Interviewer: The target is RusA, a prophage-encoded Holliday junction resolvase from Brevibacterium: MTELIVDIHKDMWQTANDRTHWARKAKRTKAVRLLANMTARSQKLTVPTPCIAIAQIGYLAADKSRVDVDNAQPTLKAVIDGITDAGAWADDDSKSVGEISYRRGPRSPVKDHYRIHLKFIDQHVPF

The starting minibinder is: QEEERERRQERLVKKYQKAYKKFLKALFKLSDDDDDDPHYDRPDYKRALELADILQELQEQILQQ

Predicted complex (target, then binder):
């Protein structure tokens, strides 16, 4: 099973209802995308294609509402874009990830960091 | 000797912490730039990538013990 853990400092985390000026939102998105890119490259990540991705989101608090899970989507997208920038997909086809499901995971073990723990499941084998 | 091993480990952890702080600072600088042009030749982009590689190398050394 191929995995990637990206610990995202709270200052780079954004939510869907964030009222911050659009330029600051773009900066946070860019920072997360760069972080994921460099993490994937340093690990020499290669993700099987096609695959299904399961993301477990570790929050600063032990209990998060379902709204908070939806609010992770902008950050998760930035992480996936960073993995793409790193050239980590085994196939150059951008449709390599057929489906991404995400759910609340354990509380983040790193102070002042959210955690995105991605697990990639190879889809070339029949179910 | 154990004391020498412990001092080497402590030195490696301190190097890691310093590099991580620099890495975060580099990421925030890159994110503050309003330039939409992806300048992979930029010195600050190359430095952030070098720091990421250094962090991975230090982590590997720390884990070897």

Where do they meet?

Designer: The binder's two helices cover a hydrophobic patch formed by target Leu34, Leu35 and Met38, with target Met12 nearby and polar residues such as Lys27, Arg41 and Ser42 around it. All structures and binding effects here are model predictions, and experiments might disagree.

Interviewer: What happens to the binder with p.Phe28Leu, p.Leu30Phe and p.Ser31Asp?

Designer: It ranks lower, and cannot be placed reliably on the target. The original residues touch target Met12, Leu34, Lys30 and Ala31. A charge beside Ala31 may be unwelcome, but the replacements cannot be judged separately. The starting design remains the incumbent, our best so far.

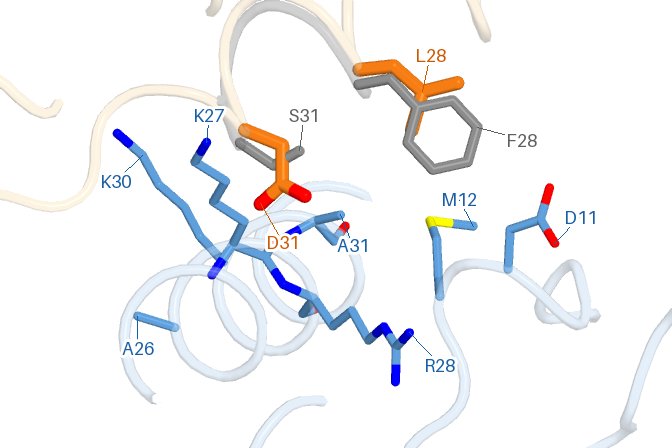
Replacements p.Ser31Asp and p.Phe28Leu, overlaid on the earlier pose near target Met12, Lys30 and Ala31, with old side chains gray, new ones orange and target residues blue. Only one of the repeated predictions is pictured each time, with dashes for its possible hydrogen bonds; the text follows the consensus of the predictions, so the two can differ.

Interviewer: And p.Leu24Lys, p.Pro38Tyr and p.Gln56Asn?

Designer: Predicted affinity rises sharply, making this the incumbent. Binder Leu24 only grazes target Met12, whereas lysine lies along His9 and Met12 and forms a salt bridge with Asp11. Binder Asn56 rests against target Gln43 and keeps a hydrogen bond there, while the new tyrosine finds no lasting partner. The broader contact may explain the gain.

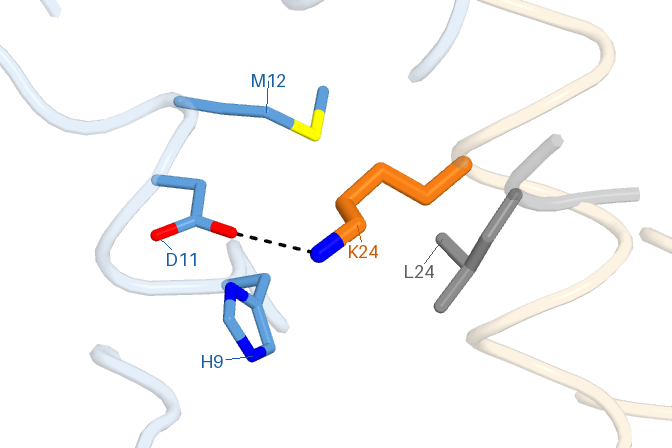
Replacement p.Leu24Lys beside target His9, Asp11 and Met12.

Interviewer: What about p.Tyr20Trp, p.Tyr40Arg and p.Ala52Leu?

Designer: That trial ranks far lower. Binder Tyr20 hydrogen-bonds to the target backbone at Asp7 and His9; tryptophan loses those bonds and shifts toward Met12, perhaps being too bulky. Binder Arg40 gives up the tyrosine's hold on target Arg41, while Leu52 still touches target Met38.

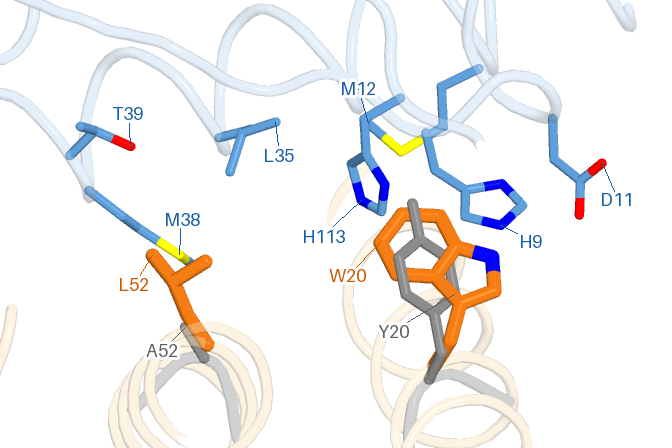
Replacements p.Tyr20Trp and p.Ala52Leu near target His9, Met12 and Met38, with the old binder overlaid on the new pose.

Interviewer: Next, p.Phe23Tyr, p.Leu27Gln and p.Tyr40Phe?

Designer: They are predicted to weaken binding greatly, and no dependable pose emerges. Binder Phe23 and Leu27 cover target Leu35 and Met38, where burying polar groups is probably costly. Binder Phe40 also lacks the hydroxyl for bonding to target Arg41.

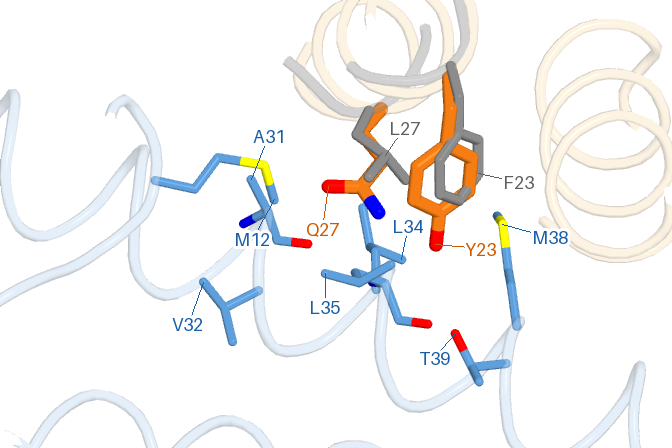
Replacements p.Leu27Gln and p.Phe23Tyr, overlaid on the earlier pose beside target Leu34, Leu35 and Met38.

Interviewer: How do p.Phe28Leu, p.Ala48Lys, p.Ala52Val and p.Asp53Asn fare?

Designer: The result is a much poorer predicted binder, with an uncertain placement. Both binder alanines sit against target Met38, so larger side chains may crowd it. Leucine might also fail to span the phenylalanine's site between target Met12 and Ala31. Whether binder Asn53 keeps the bond to target Ser42 is unclear.

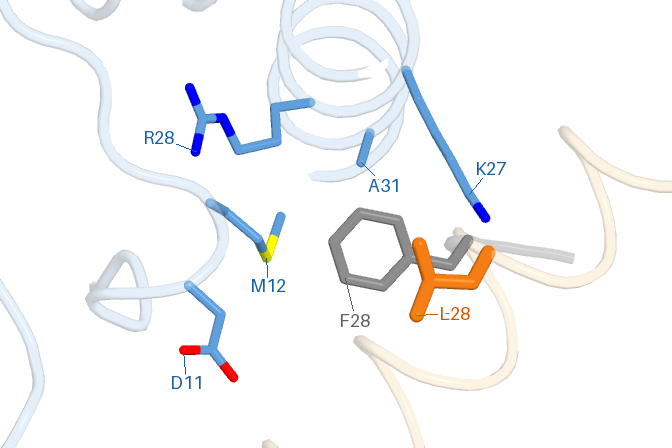
Replacement p.Phe28Leu, overlaid on the earlier pose among target Met12, Lys27, Arg28 and Ala31.

Interviewer: Suppose we take p.Leu30Ile, p.Asp32Leu, p.Leu49Thr and p.Leu63Phe?

Designer: Predicted affinity falls steeply, again without a trustworthy pose. Leucine cannot keep binder Asp32's salt bridge to target Lys27, and threonine offers less nonpolar surface than binder Leu49 to target Met38 and Arg41. The other two positions start with only glancing contacts. The cause remains unresolved.

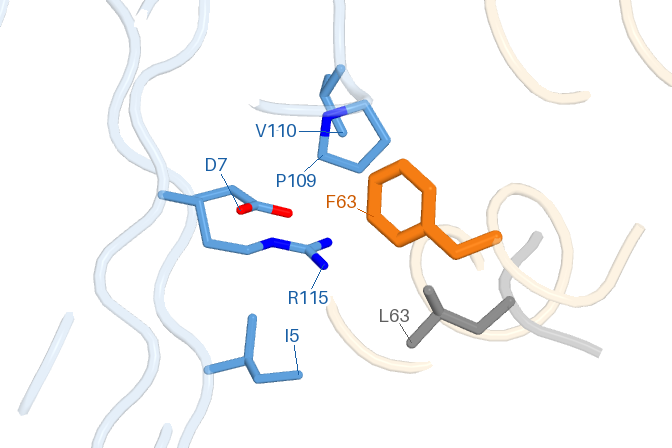
Replacement p.Leu63Phe near target Ile5 and Arg115.

Interviewer: What do p.Ser31Val and p.Gln59Arg do?

Designer: They are predicted to be helpful, and both enter the incumbent. Binder Val31 keeps the serine's contacts with target Lys30 and Ala31 and adds Lys27, plausibly because its methyl groups suit alanine and the lysines' hydrocarbon stems. Binder Arg59 stays against target Ile5 but loses the glutamine's hydrogen bond to Asp7.

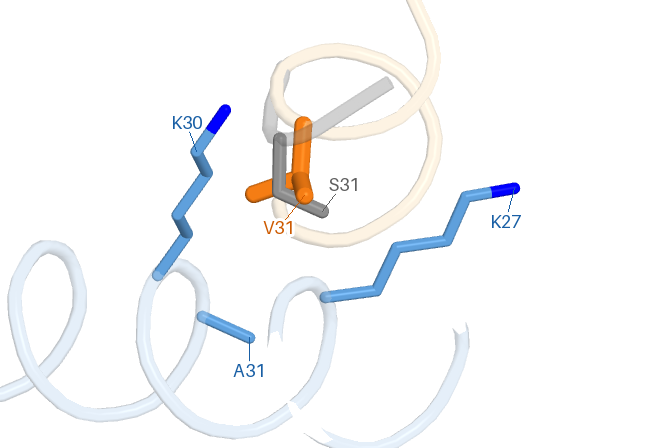
Replacement p.Ser31Val beside target Lys27, Lys30 and Ala31.

Interviewer: Then p.Phe28Tyr, p.Asp33Lys and p.Asp53Asn?

Designer: These are predicted to be harmless, with no real gain, so the incumbent stays. Binder Tyr28 retains target Met12 and Ala31 and reaches Lys27, suggesting either ring fits. Binder Asn53 preserves the hydrogen bond to target Ser42, which apparently needs no charge. Binder position 33 stays out of contact.

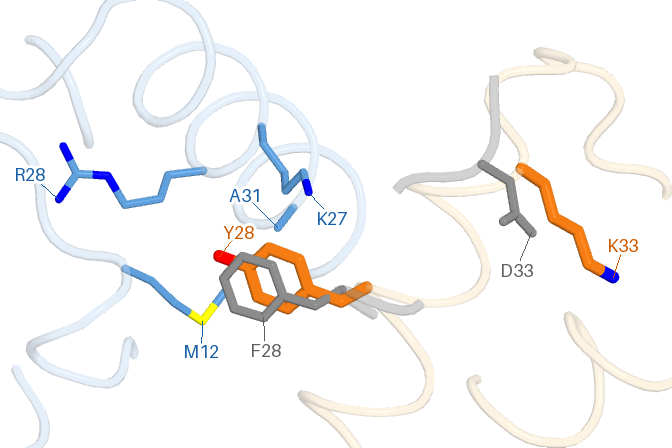
Replacements p.Phe28Tyr and p.Asp33Lys, with target Met12, Lys27 and Ala31.

Interviewer: How about p.Asp32Phe, p.Tyr40Arg and p.Tyr45Phe?

Designer: Predicted affinity is essentially unchanged, and none is kept. Binder Phe32 trades the salt bridge for packing against target Lys27. Binder Phe45 holds target Met38 but loses the hydrogen bond to Arg41, and binder Arg40 brings a like charge near that arginine. These polar contacts seem negotiable.

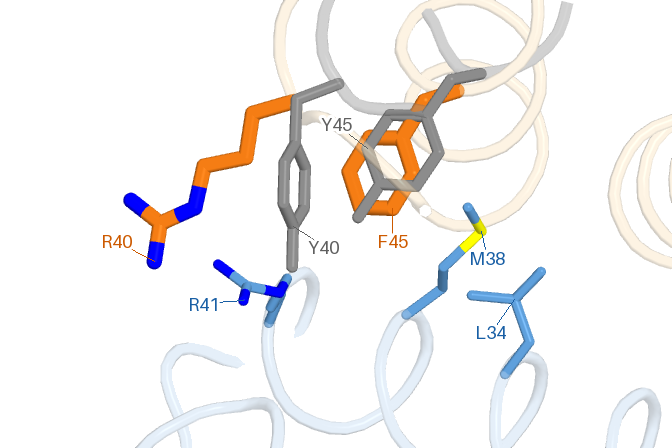
Replacements p.Tyr45Phe and p.Tyr40Arg near target Leu34, Met38 and Arg41.

Interviewer: What comes of p.Leu30Ile, p.Asp35Gly, p.Ala48Gly and p.Leu63Glu?

Designer: The design ranks higher and becomes the incumbent. Binder Glu63 replaces a faint contact with target Ile5 by a salt bridge to Arg115, a plausible contributor. Binder Ile30 stays on target Leu34, Gly48 only brushes target Met38, and the loop glycine contacts nothing steadily. No replacement can claim the gain alone.

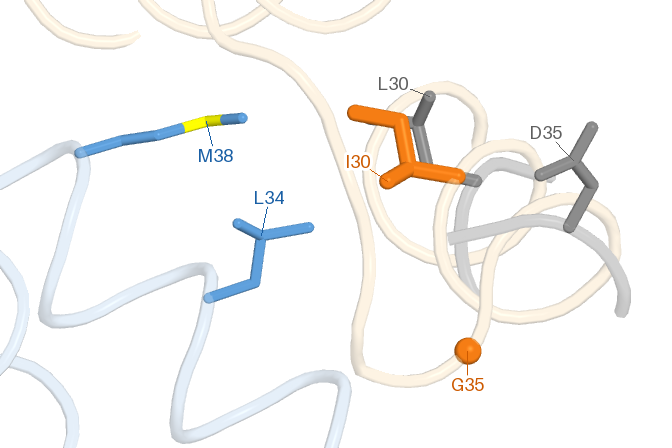
Replacements p.Leu30Ile and p.Asp35Gly, with target Leu34 and Met38.

Interviewer: And p.Tyr45His, p.Asn56Thr and p.Arg59Trp?

Designer: They are predicted to be very harmful, leaving the pose undetermined. Binder Tyr45 covers target Leu34 and Met38 and hydrogen-bonds to Asn37 and Arg41; the smaller, more polar histidine may cover that surface poorly. The other replacements could disturb contacts with target Gln43 and Ile5.

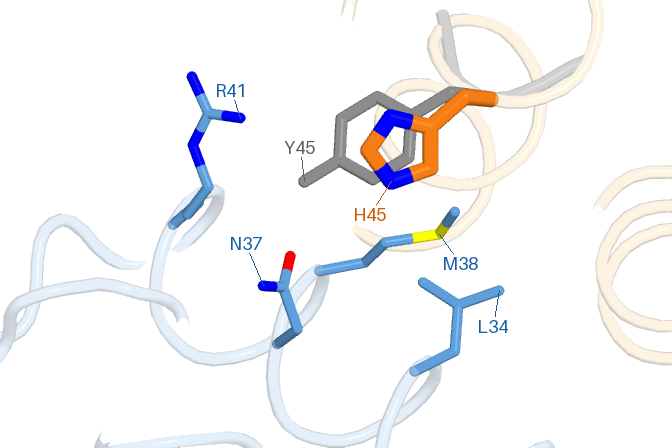
Replacement p.Tyr45His, overlaid on the earlier pose beside target Leu34, Asn37, Met38 and Arg41.

Interviewer: Where do p.Gln17Glu, p.Lys24Tyr, p.Phe28Leu and p.Glu63Ser lead?

Designer: To a poorer predicted binder. Although binder Glu17 gains target Val110, Tyr24 and Ser63 lose the salt bridges to target Asp11 and Arg115, and binder Leu28 falls out of contact. That leucine has ranked lower in every combination so far, hinting that the position needs a ring's reach.

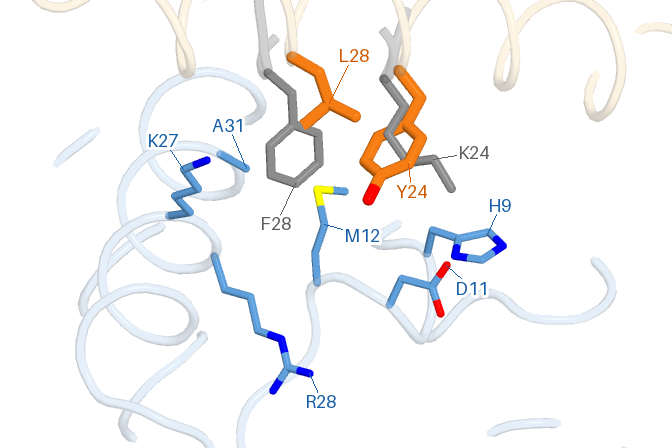
Replacements p.Lys24Tyr and p.Phe28Leu near target Asp11, Met12 and Ala31.

Interviewer: What of p.Lys24Glu, p.Leu27Ile, p.Asp36Glu and p.Asn56Gly?

Designer: The variant ranks about level, so the incumbent stands. Binder Glu24 still touches target Met12 but puts a like charge by Asp11. Binder Gly56 loses target Gln43, and Glu36 loses a slight touch on target Lys30. Binder Ile27 keeps the hydrophobic patch and adds target Ala31. Either that compensates or the lost contacts matter little.

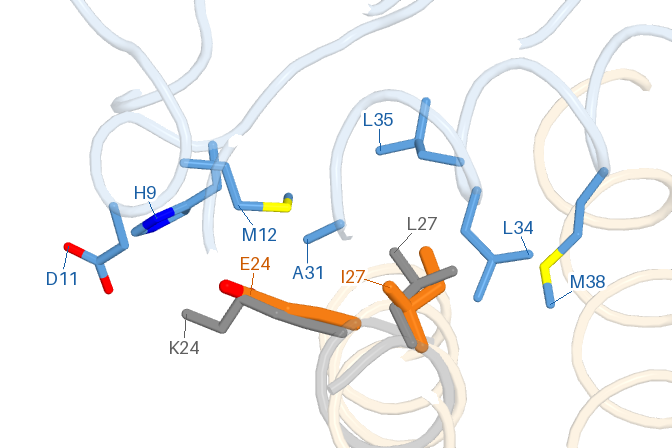
Replacements p.Leu27Ile and p.Lys24Glu beside target Asp11, Met12, Ala31 and Leu35.

Interviewer: Consider p.Val13Ile, p.Gln17Ile, p.Tyr20Phe and p.Asp34Thr.

Designer: Together they are predicted to strengthen binding, giving a new incumbent. Both binder isoleucines settle against target Val110, where their predecessors make no firm contact. Binder Phe20 gives up the backbone hydrogen bonds but stays against target Asp7, His9 and His113 and gains Leu35. Binder Thr34 has no partner. Added nonpolar packing is a likely explanation.

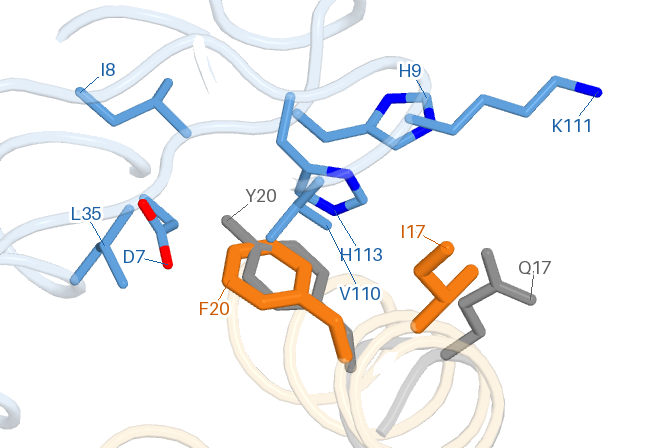
Replacements p.Tyr20Phe and p.Gln17Ile near target His9, Leu35, Val110 and His113.

Interviewer: How does the design respond to p.Ile13Leu, p.Ile17Phe and p.Val31Ile?

Designer: Predicted affinity falls. Binder Leu13 and Phe17 both leave target Val110, the former skimming Pro109 and the latter moving to His113. Binder Ile31 exchanges target Lys27 and Ala31 for Leu34. All remain hydrophobic, so shape probably matters too.

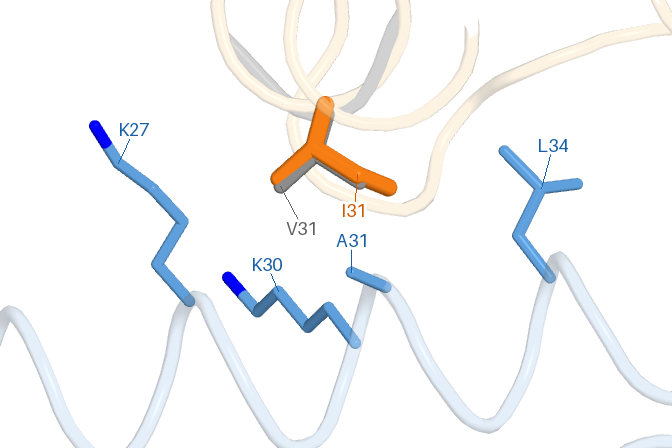
Replacement p.Val31Ile beside target Lys27, Lys30, Ala31 and Leu34.

Interviewer: And p.Phe23Thr with p.Tyr45His?

Designer: That ranks much lower. Binder Thr23 scarcely reaches target Leu35 and loses Met38. Binder His45 only grazes target Met38 and loses the tyrosine's other contacts. Since phenylalanine was tolerated at 45, lost hydrophobic cover seems a likelier cause than the missing hydroxyl.

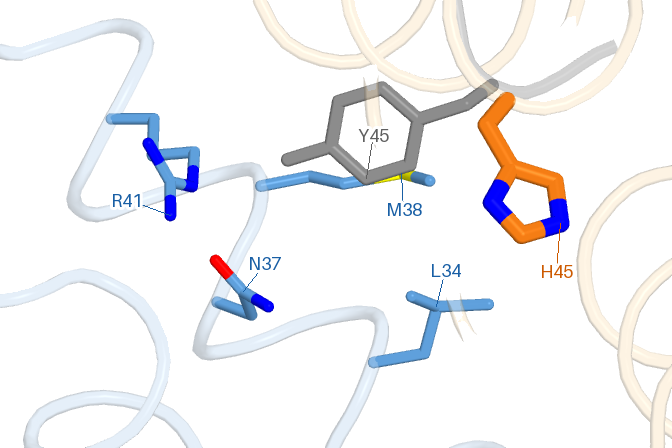
Replacement p.Tyr45His near target Leu34, Asn37, Met38 and Arg41.

Interviewer: Which design is best overall?

Designer: The incumbent from the trial that introduced binder Ile13, Ile17, Phe20 and Thr34. It also carries Lys24, Ile30, Val31, Gly35, Tyr38, Gly48, Asn56, Arg59 and Glu63, and ranks far higher than the start, with a confidently predicted interface. Its sequence is: QEEERERRQERLIKKYIKAFKKFKKALFKIVDDTGDDYHYDRPDYKRGLELADILNELREQIEQQ

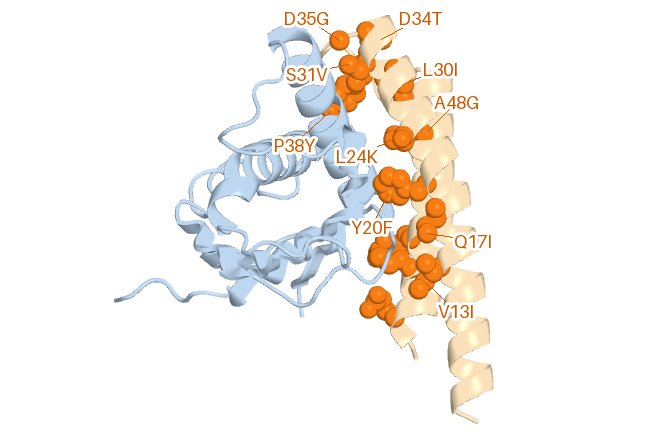
The final complex, with the target pale blue, the binder pale orange and side chains that differ from the start as orange spheres.

Interviewer: What does this target want from a binder?

Designer: The predictions favor hydrophobic cover of target Leu34, Leu35 and Met38: phenylalanine at binder position 23, leucine or isoleucine at 27, tyrosine or phenylalanine at 45, and leucine at 49, with small residues at 48 and 52. Around that core, they favor binder Phe20 by target His9, a ring at 28 by target Met12, Val31 by target Ala31, and isoleucines at 13 and 17 against target Val110.

At the rim, binder Lys24, Asp32 and Glu63 pair with target Asp11, Lys27 and Arg115, though the first two pairings can be lost with little predicted cost. The predictions argue against polar residues at binder positions 23 and 27, histidine at 45, leucine at 28 and extra bulk at 20, 48 or 52. Because the replacements came in groups, each of these preferences is an inference.